Target, peptide deformylase from Carboxylicivirga (the sequence may be one domain of the protein): MIFPIAVYGHQVLRKKATKISANYPHLNEFLKDLWATLYRTDGIGLAAPQVGKSIRLFLIDLDVFKDEYPELKGFKKVFINAKLELLESPNKSFSEGCLSLPGIHQTIKRPDKIRIHYKDENFIEHTEEYEGFVARVIQHEYDHLEGHLFIDKLPRLKRIFVKLYVGLVKKRFSNAAYKTVSS

Starting binder, a minibinder of 91 residues: MEELRRALRRLRRAAREDRPIMAELKRAIRLMLDNPDAEGVELRLRRGSRPTLSLDGGTLRIRIDGETYEFDISDPEERRDIREALDFVPD

Here is the predicted structure of the unmutated complex.
Amino acid sequence: MIFPIAVYGHQVLRKKATKISANYPHLNEFLKDLWATLYRTDGIGLAAPQVGKSIRLFLIDLDVFKDEYPELKGFKKVFINAKLELLESPNKSFSEGCLSLPGIHQTIKRPDKIRIHYKDENFIEHTEEYEGFVARVIQHEYDHLEGHLFIDKLPRLKRIFVKLYVGLVKKRFSNAAYKTVSS
Amino acid sequence: MEELRRALRRLRRAAREDRPIMAELKRAIRLMLDNPDAEGVELRLRRGSRPTLSLDGGTLRIRIDGETYEFDISDPEERRDIREALDFVPD
Repeated sequence: MIFPIAVYGHQVLRKKATKISANYPHLNEFLKDLWATLYRTDGIGLAAPQVGKSIRLFLIDLDVFKDEYPELKGFKKVFINAKLELLESPNKSFSEGCLSLPGIHQTIKRPDKIRIHYKDENFIEHTEEYEGFVARVIQHEYDHLEGHLFIDKLPRLKRIFVKLYVGLVKKRFSNAAYKTVSS
Repeated sequence: MEELRRALRRLRRAAREDRPIMAELKRAIRLMLDNPDAEGVELRLRRGSRPTLSLDGGTLRIRIDGETYEFDISDPEERRDIREALDFVPD
């Protein structure tokens, strides 16, 4: 099944997602459908809230960047019940986009290094540290579990006017190349 | 002031015709920043969740999605900061 993507304005994007257990009903089927949904887009990550499920689960597949970043070959991970720690590091700026805000890109400052504690799809625990681009992508997806969107990270004045812009153009989000739902 | 009124008319027209309005909205806001002493300036777009703008007593108010943001545009620093933020946003 291909899920419609919840877009800006949908209340699910603002909820704090709930942890799940290993016996969460139909988890393997949900994961299969979530991966299928991601691959119908140009995205590199997808969080369960973005498909209307307020649970602490997100996916990342960075294999597409293996030519530019050879260490990312085969980087494909499921993150369940993740807990993120921001490590002391310089903030870096990078242009971010989000499937829940089609066509919107903004330069966002984020810490460069993180530690993440999570369970994989088999509910095996991991603790890993990431930096750079991978840390950036993980922080972006993790924000969805907290009900945050990447534009929330903008300085106050820029954030207000970007929200003004997004609010005016959100009616066109149904024109995205993938299925969307606004409420 | 004449330019501001013209910009507001273009903005209302674009909104009625369901056309993109961000360029005209940015122009209108810049004209308000150029005329901080203007009184009783108000723009309401017809649909309820669309933004409203007002300028009175040196206070620029922008209401979007049920939230209201106030700016003291009698302050030159705030006018400069708002201009920079507007340039950051696409047309």

Peptide deformylase removes the formyl group from the first methionine of newly made bacterial proteins. The starting binder was modelled against a largely helical surface running from the target's Leu157 to Arg172. That surface mixes greasy side chains (Leu157, Ile160, Phe161, Val162, Leu164, Tyr165, Leu168) with basic ones (Lys158, Lys163, Lys170, Lys171, Arg172).

The binder met it with several elements. Met22 and Leu25 on its second helix lay against Leu164, and Met22 also reached Tyr165. Ile62, Ile64, Tyr69 and Phe71 came from two strands, while Ile82, Ala85, Leu86 and Phe88 came from the third helix, much of it gathered around Phe161. Val89 and Pro90 followed in a loop. At the rim, the binder's Asp18 and Asp65 formed salt bridges with Lys171 and Lys170.

The structures and the outcomes below are all computer predictions, judged at the binding interface; none was measured in a laboratory.

### Round 1: Glu67Arg and Leu86Gly

The pair of substitutions Glu67Arg and Leu86Gly ranked worse than the starting design, which stayed the parent sequence. Leu86, on the third helix, had rested against the target's Phe161; glycine left only a faint touch there. Glu67, on a strand, had been just within reach of Lys163, and Arg67 found no lasting partner. Asp65 also lost its salt bridge with Lys170. Losing a greasy side chain beside Phe161 probably hurt, but the two changes were not separated.

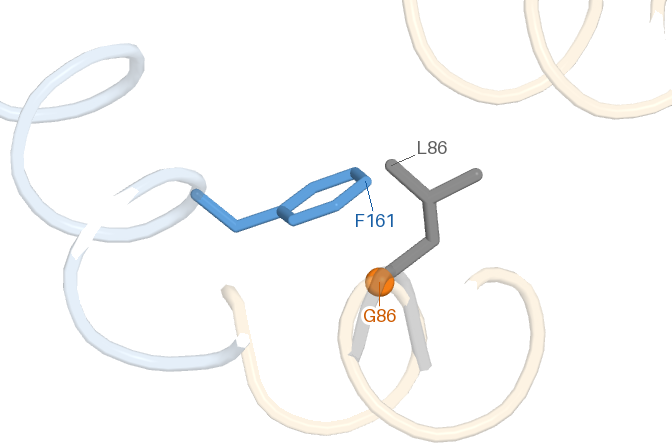
Close-up of Leu86Gly, with the old side chain in gray, the new one in orange and the target's Phe161 in blue. Each close-up shows one of several predicted models, with close polar atoms joined by dashes; the discussion ignores those that don't recur across predictions.

### Round 2: Leu25Tyr

Leu25Tyr ranked better, and it was carried forward into the parent sequence. Residue 25 sits on the binder's second helix. As leucine it had covered the target's Leu164; as tyrosine it covered both Leu164 and Leu168, and neighboring Met22 now reached Leu168 too. Phe71 and Asp81 each gave up a contact, with Phe161 and Leu157 respectively. The likely gain is tyrosine's larger, aromatic side chain, which can cover more of a greasy patch.

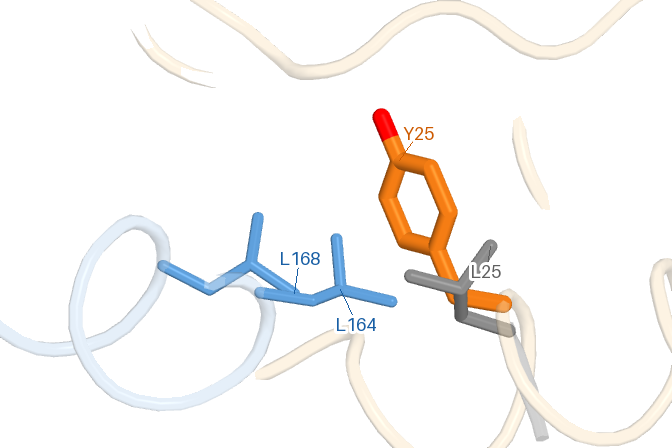
Close-up of Leu25Tyr beside the target's Leu164 and Leu168.

### Round 3: Asp65Ala and Phe88Arg

Asp65Ala together with Phe88Arg ranked far worse, so the parent sequence was unchanged. In the parent, the loop residue Asp65 paired with the target's Lys170, and Phe88, near the end of the third helix, lay against Lys158. With both substitutions the prediction no longer settled on a placement for the binder, so there are no new contacts to interpret. Arginine would bring positive charge toward a lysine, a plausible source of trouble, though the loss of Asp65 may have contributed.

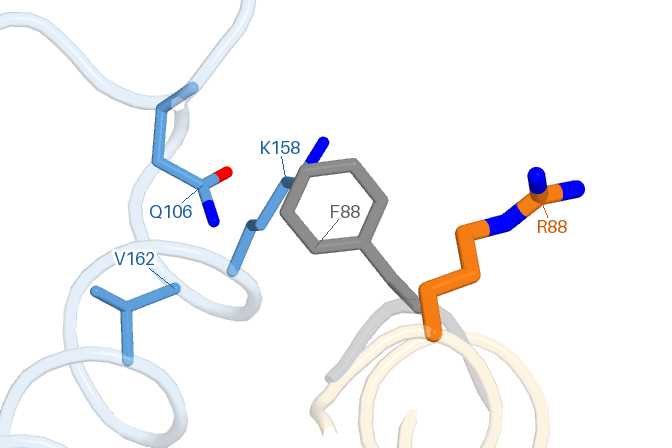
Close-up of Phe88Arg with the target's Gln106, Lys158 and Val162.

### Round 4: Pro20Leu and Ile62Leu

Pro20Leu and Ile62Leu, made together, ranked better and entered the parent sequence. Pro20, in a loop, had touched the target's Arg172; Leu20 instead grazed Leu168. On its strand, Ile62 had met Phe161, and Leu62 met both Phe161 and Leu164. There were costs: Ile21 let go of Leu168, and Asp65 lost its salt bridge with Lys170. Both new side chains are greasy and faced greasy neighbors, which may have helped, but the round cannot say which one mattered.

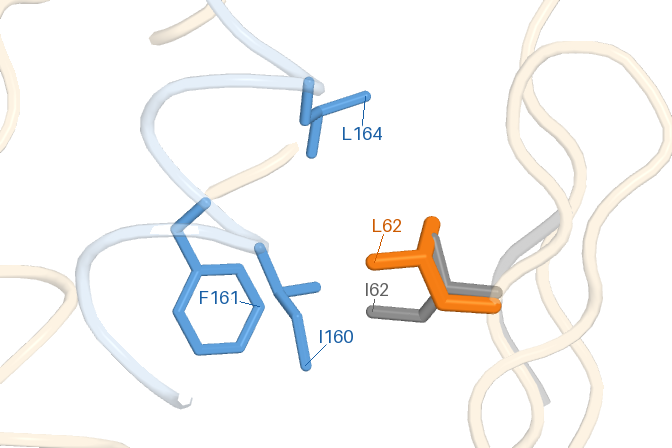
Close-up of Ile62Leu near the target's Ile160, Phe161 and Leu164.

### Round 5: Leu62Phe

Leu62Phe ranked worse than the parent sequence and was not kept. Phe62 still met the target's Phe161 but lost Leu164, and the binder's Pro51 lost Leu168. Several contacts appeared in exchange: Leu20 with Leu168, Ile64 with Ile160, and a hydrogen bond between Asp65 and the target's Tyr8. They did not make up the difference. The bulkier ring was perhaps harder to accommodate here than leucine.

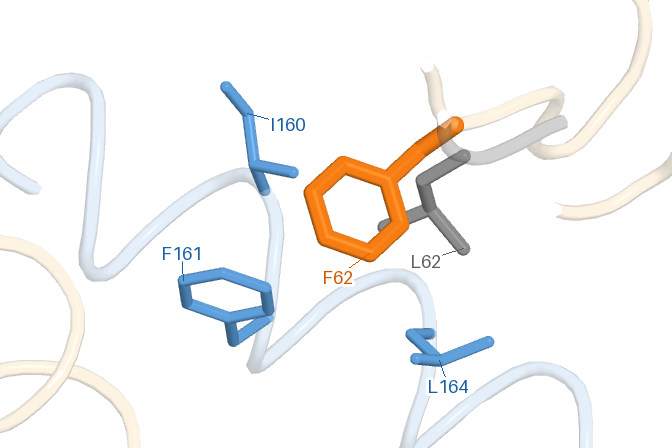
Close-up of Leu62Phe with the target's Ile160, Phe161 and Leu164.

### Round 6: Met22Arg and Ile82Leu

With Met22Arg and Ile82Leu in place, the design ranked far lower, and the parent sequence stood. Met22 had been nestled among the target's Leu164, Tyr165 and Leu168, while Ile82, on the third helix, had lain against Leu157 and Phe161. The variant gave no dependable placement, so neither new side chain can be assigned a contact. A charged arginine in a mostly greasy pocket is the likelier culprit, since Ile82Leu is a mild change, but that was not tested separately.

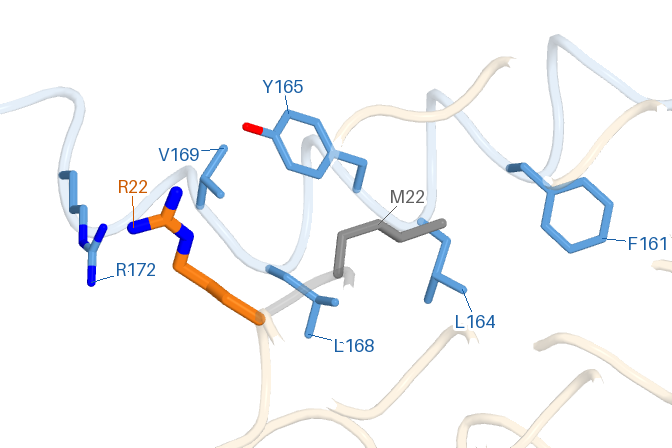
Close-up of Met22Arg, with target residues including Leu164, Tyr165 and Leu168.

### Round 7: Met22Pro and Ile82Val

Met22Pro and Ile82Val ranked worse as a pair, leaving the parent sequence as it was. Pro22 kept the target's Tyr165 and Leu168 but lost Leu164, and Val82 kept Phe161 but lost Leu157. Tyr25 and Leu62 also came away from Leu164, and the binder's Arg50 now sat near Lys171, positive beside positive. Both replacements are smaller than the originals, which fits the thinner contact, though their shares cannot be divided.

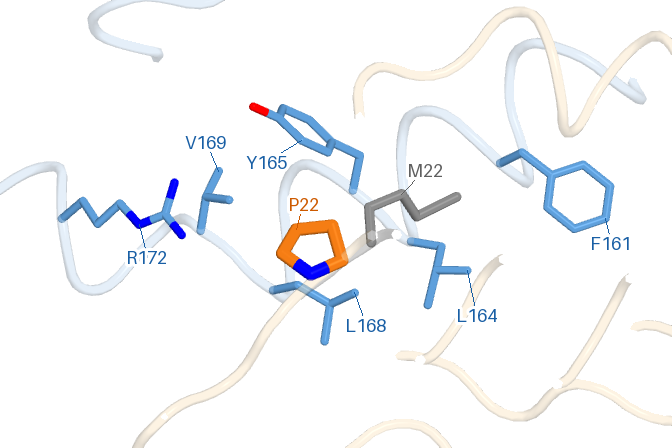
Close-up of Met22Pro, with target residues including Leu164, Tyr165 and Leu168.

### Round 8: Ile64Arg and Ile82Lys

Ile64Arg with Ile82Lys ranked far worse, and the parent sequence held. Ile64, on a strand, had lain along the target's Lys163 and Leu164; Ile82 had covered Leu157 and Phe161. No trustworthy arrangement of the complex emerged for the variant. Two greasy side chains had become positively charged ones on a surface already rich in lysine and arginine, so lost greasy contact and repulsion may both have played a part.

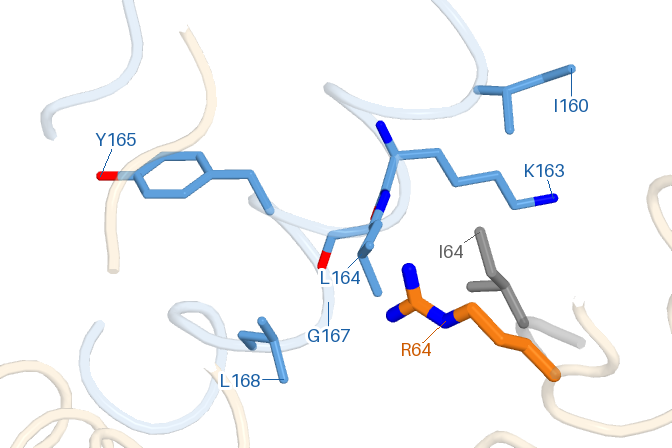
Close-up of Ile64Arg, with the variant laid onto the earlier design's pose and target residues including Lys163 and Leu164.

### Round 9: Pro51Trp

Pro51Trp ranked worse, and the parent sequence kept its proline. This loop residue had touched the target's Leu164 and Leu168. Trp51 held both and added Gly167, while Leu20 picked up Leu168. Elsewhere, Ile64 lost Lys163 and Val89 lost Val162. The larger side chain gained contact locally, yet the design slipped; perhaps its bulk disturbed the fit of its neighbors.

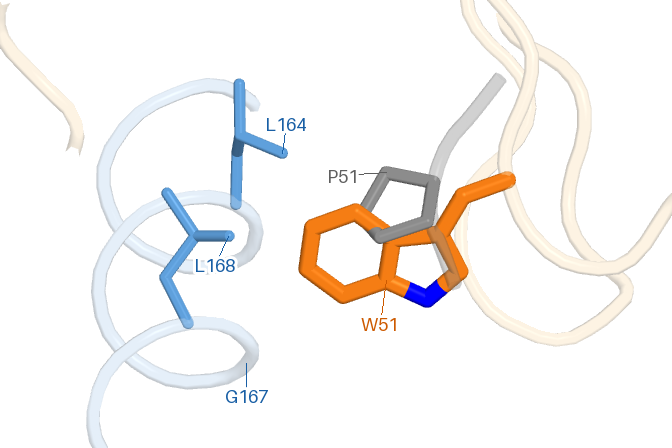
Close-up of Pro51Trp with the target's Leu164, Gly167 and Leu168.

### Round 10: Asp81Glu

Asp81Glu ranked level with the parent sequence and was not carried forward. Residue 81 opens onto the edge of the site from the third helix, where aspartate only brushed the target's Leu157. Glutamate did the same. The two side chains share a negative charge and differ little in length, so a neutral result at such a light contact is unsurprising.

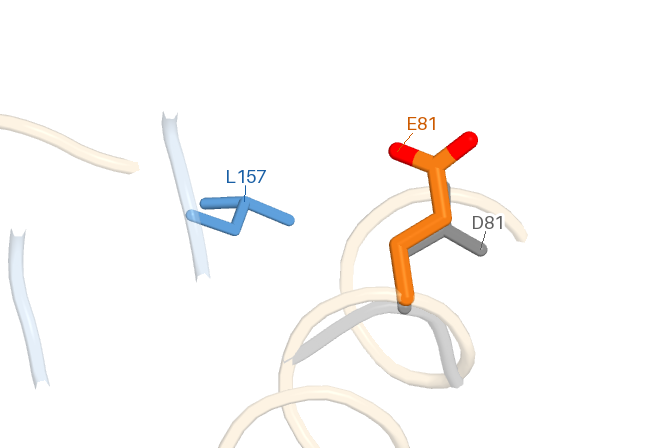
Close-up of Asp81Glu beside the target's Leu157.

### Round 11: Ile64Leu and Phe88Glu

Ile64Leu and Phe88Glu together ranked better, and both joined the parent sequence. Leu64 kept the contacts isoleucine had made with the target's Lys163 and Leu164. Glu88 stayed against Lys158 and added a salt bridge to it. Meanwhile Leu62 lost both Phe161 and Leu164, and Glu67 lost a salt bridge with Lys163. The opposite charges of Glu88 and Lys158 offer a reasonable explanation, but Ile64Leu arrived in the same step and may share the credit.

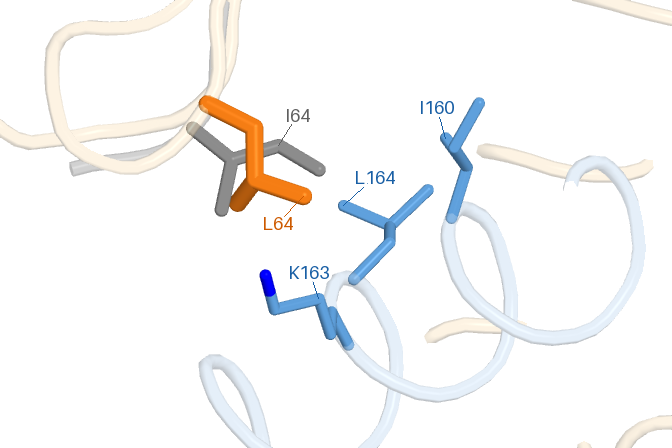
Close-up of Ile64Leu with the target's Ile160, Lys163 and Leu164.

### Round 12: Tyr25Met and Val89Leu

Tyr25Met and Val89Leu ranked far worse in combination, so the parent sequence did not change. The whole binder shifted on the target. Met25 touched Leu164 and Tyr165 but no longer Leu168. Val89, a loop residue that had bridged Phe161, Val162 and Tyr165, became a leucine resting on Lys158 instead. Asp18 lost both its salt bridge and its backbone hydrogen bond to Lys171. Even greasy replacements were poorly tolerated here, perhaps because their size and shape differ, but the round does not show which one moved the binder.

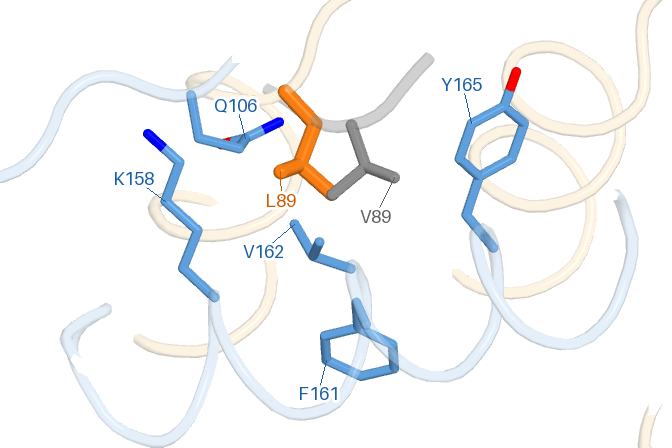
Close-up of Val89Leu, with target residues including Lys158, Phe161, Val162 and Tyr165.

### Round 13: Leu86Glu

Leu86Glu ranked far below the parent sequence and was dropped. Leu86 had lain against the target's Phe161, and with glutamate there the prediction lost its grip on where the binder sits. This was a single substitution, so the drop belongs to it. A negative charge facing a greasy aromatic ring is a poor match, the probable reason.

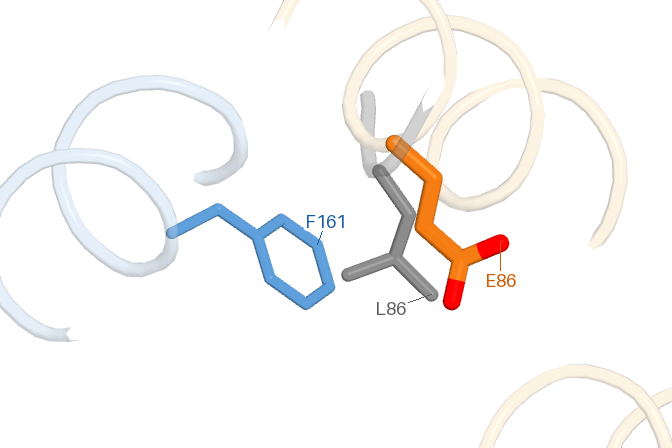
Close-up of Leu86Glu beside the target's Phe161.

### Round 14: Tyr25Glu

Tyr25Glu also stood alone, and it ranked far worse; the parent sequence retained Tyr25. The tyrosine had covered the target's Leu164 and Leu168. Its replacement yielded no placement firm enough to read contacts from. Glutamate offers those two leucines a charge where they had an aromatic ring, which likely explains the loss.

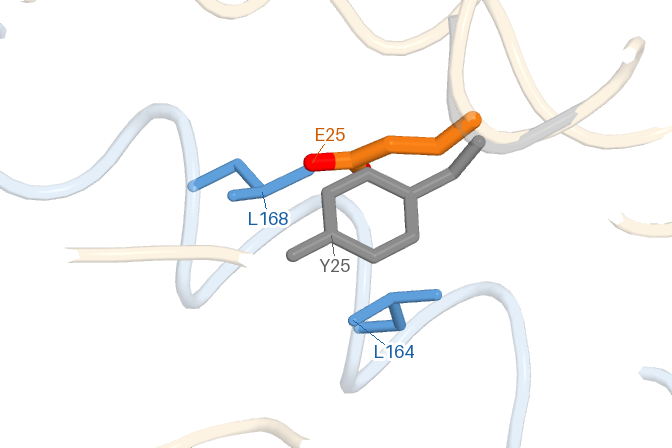
Close-up of Tyr25Glu with the target's Leu164 and Leu168.

### Round 15: Tyr69Glu and Val89Glu

Tyr69Glu and Val89Glu ranked far worse together, and the parent sequence remained in place. Tyr69, on a strand, had touched the target's Ile160; Glu69 formed salt bridges with Arg159 and Lys163. Glu89 kept only Phe161 of valine's three partners. The binder shifted again, costing Asp18 its backbone hydrogen bond to Lys171 and Ile82 its contact with Phe161. New salt bridges evidently did not compensate in the prediction, perhaps because greasy contact was lost at the same time.

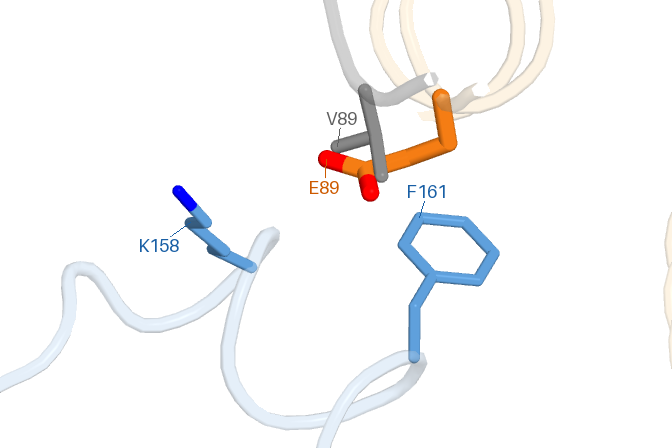
Close-up of Val89Glu, with the old binder laid onto the new pose and the target's Lys158 and Phe161 drawn.

### Round 16: Met22Phe

Met22Phe ranked far worse than the parent sequence and was not adopted. Phe22 touched the same target residues as methionine had: Leu164, Tyr165 and Leu168. The only listed loss was Pro90's contact with Tyr165. These contacts do not account for so large a drop. Phenylalanine's stiffer, bulkier side chain may fit less well, but that is a guess.

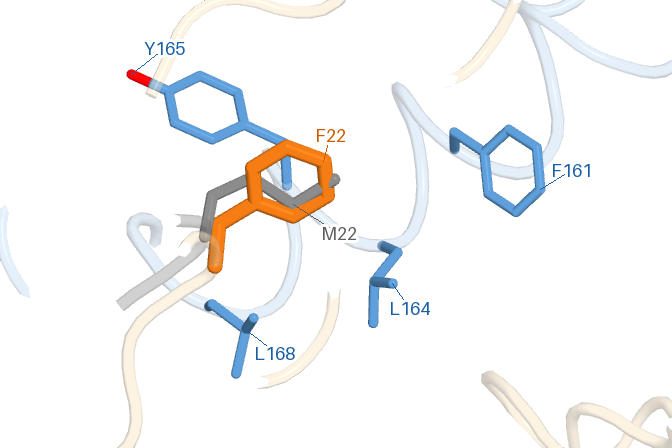
Close-up of Met22Phe with the target's Phe161, Leu164, Tyr165 and Leu168.

### Round 17: Glu88Gln and Pro90Asn

Glu88Gln and Pro90Asn ranked about even with the parent sequence, which was left unaltered. Gln88 still lay against the target's Lys158, without the salt bridge, and Asn90 still met Tyr165 as proline had. With the surrounding contacts preserved, losing the charge pair made little difference to the prediction, unless the second substitution offset it.

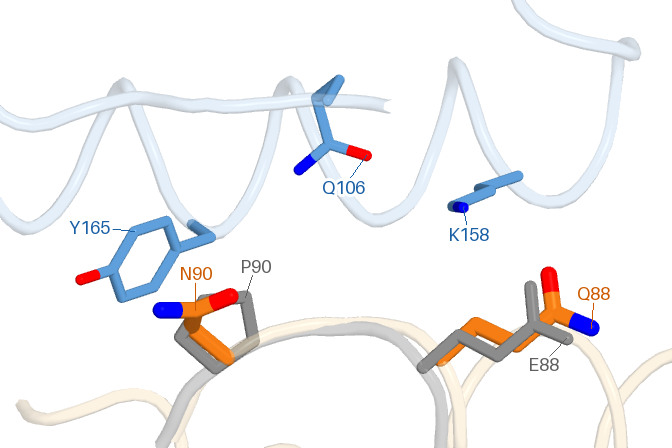
Close-up of Glu88Gln and Pro90Asn with the target's Gln106, Lys158 and Tyr165.

### Round 18: Asp65Ser and Glu88Met

Asp65Ser and Glu88Met likewise ranked about the same as the parent sequence and were not taken up. Asp65 had only skimmed the target's Tyr8, and Ser65 met nothing steadily. Met88 remained against Lys158, again without a salt bridge, while Tyr69 gained a hydrogen bond to Lys163. Methionine's long, flexible side chain can still lie along a lysine, which may be why little changed.

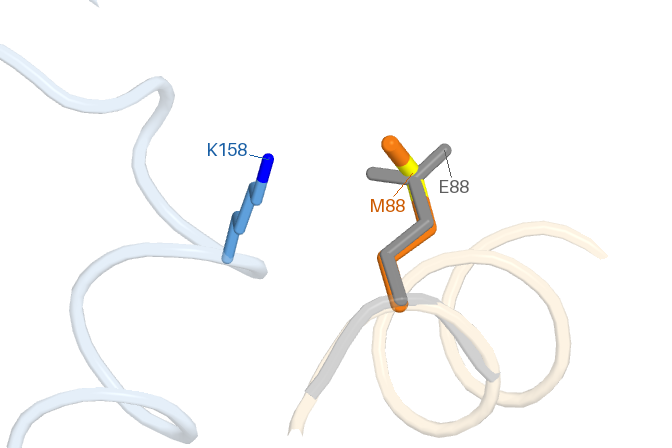
Close-up of Glu88Met beside the target's Lys158.

### The final design

The best design was the parent sequence left by round 11, carrying Pro20Leu, Leu25Tyr, Ile62Leu, Ile64Leu and Phe88Glu. It ranked far better than the start, and its interface was predicted with confidence.

Final binder: MEELRRALRRLRRAAREDRLIMAEYKRAIRLMLDNPDAEGVELRLRRGSRPTLSLDGGTLRLRLDGETYEFDISDPEERRDIREALDEVPD

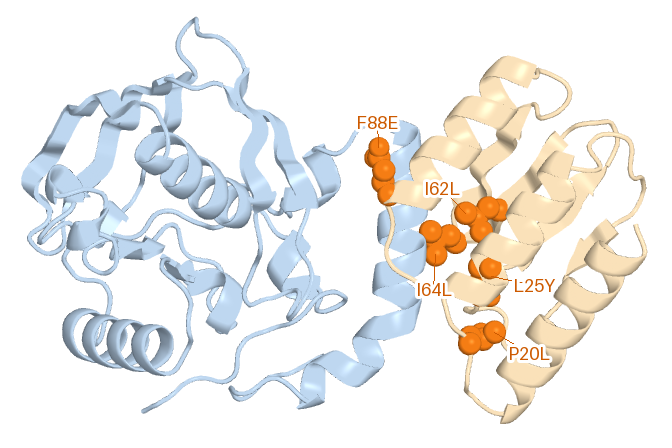
The whole final complex, with the target in pale blue, the binder in pale orange and the side chains that differ from the start as orange spheres.

### What this target wants from a binder

The predictions favor a greasy, well-shaped core against the target's Phe161, Leu164, Tyr165 and Leu168. At position 25, tyrosine did best: leucine ranked lower and glutamate far lower, while methionine failed only in company with Val89Leu. Position 22 favored methionine; phenylalanine alone was far worse, and arginine and proline failed in pairs. Position 86 needs a greasy side chain for Phe161, as glutamate showed by itself.

Valine looks best kept at 89, and isoleucine at 82, although every test of either came with a second substitution. Leucine served well at 62, where phenylalanine ranked worse, and at 64, although both leucines arrived in pairs. Proline at 51 was preferred to tryptophan.

Charge seems to belong at the rim. Asp18 paired with Lys171 in the final model but was never varied. Near Lys158, position 88 accepted glutamate, glutamine or methionine about equally, so the salt bridge looks optional; arginine there coincided with a failure. Position 81 tolerated either acid.

The things to avoid are charged side chains against the greasy core, added positive charge near the target's lysines, and the assumption that more contacts or a new salt bridge must mean stronger predicted binding.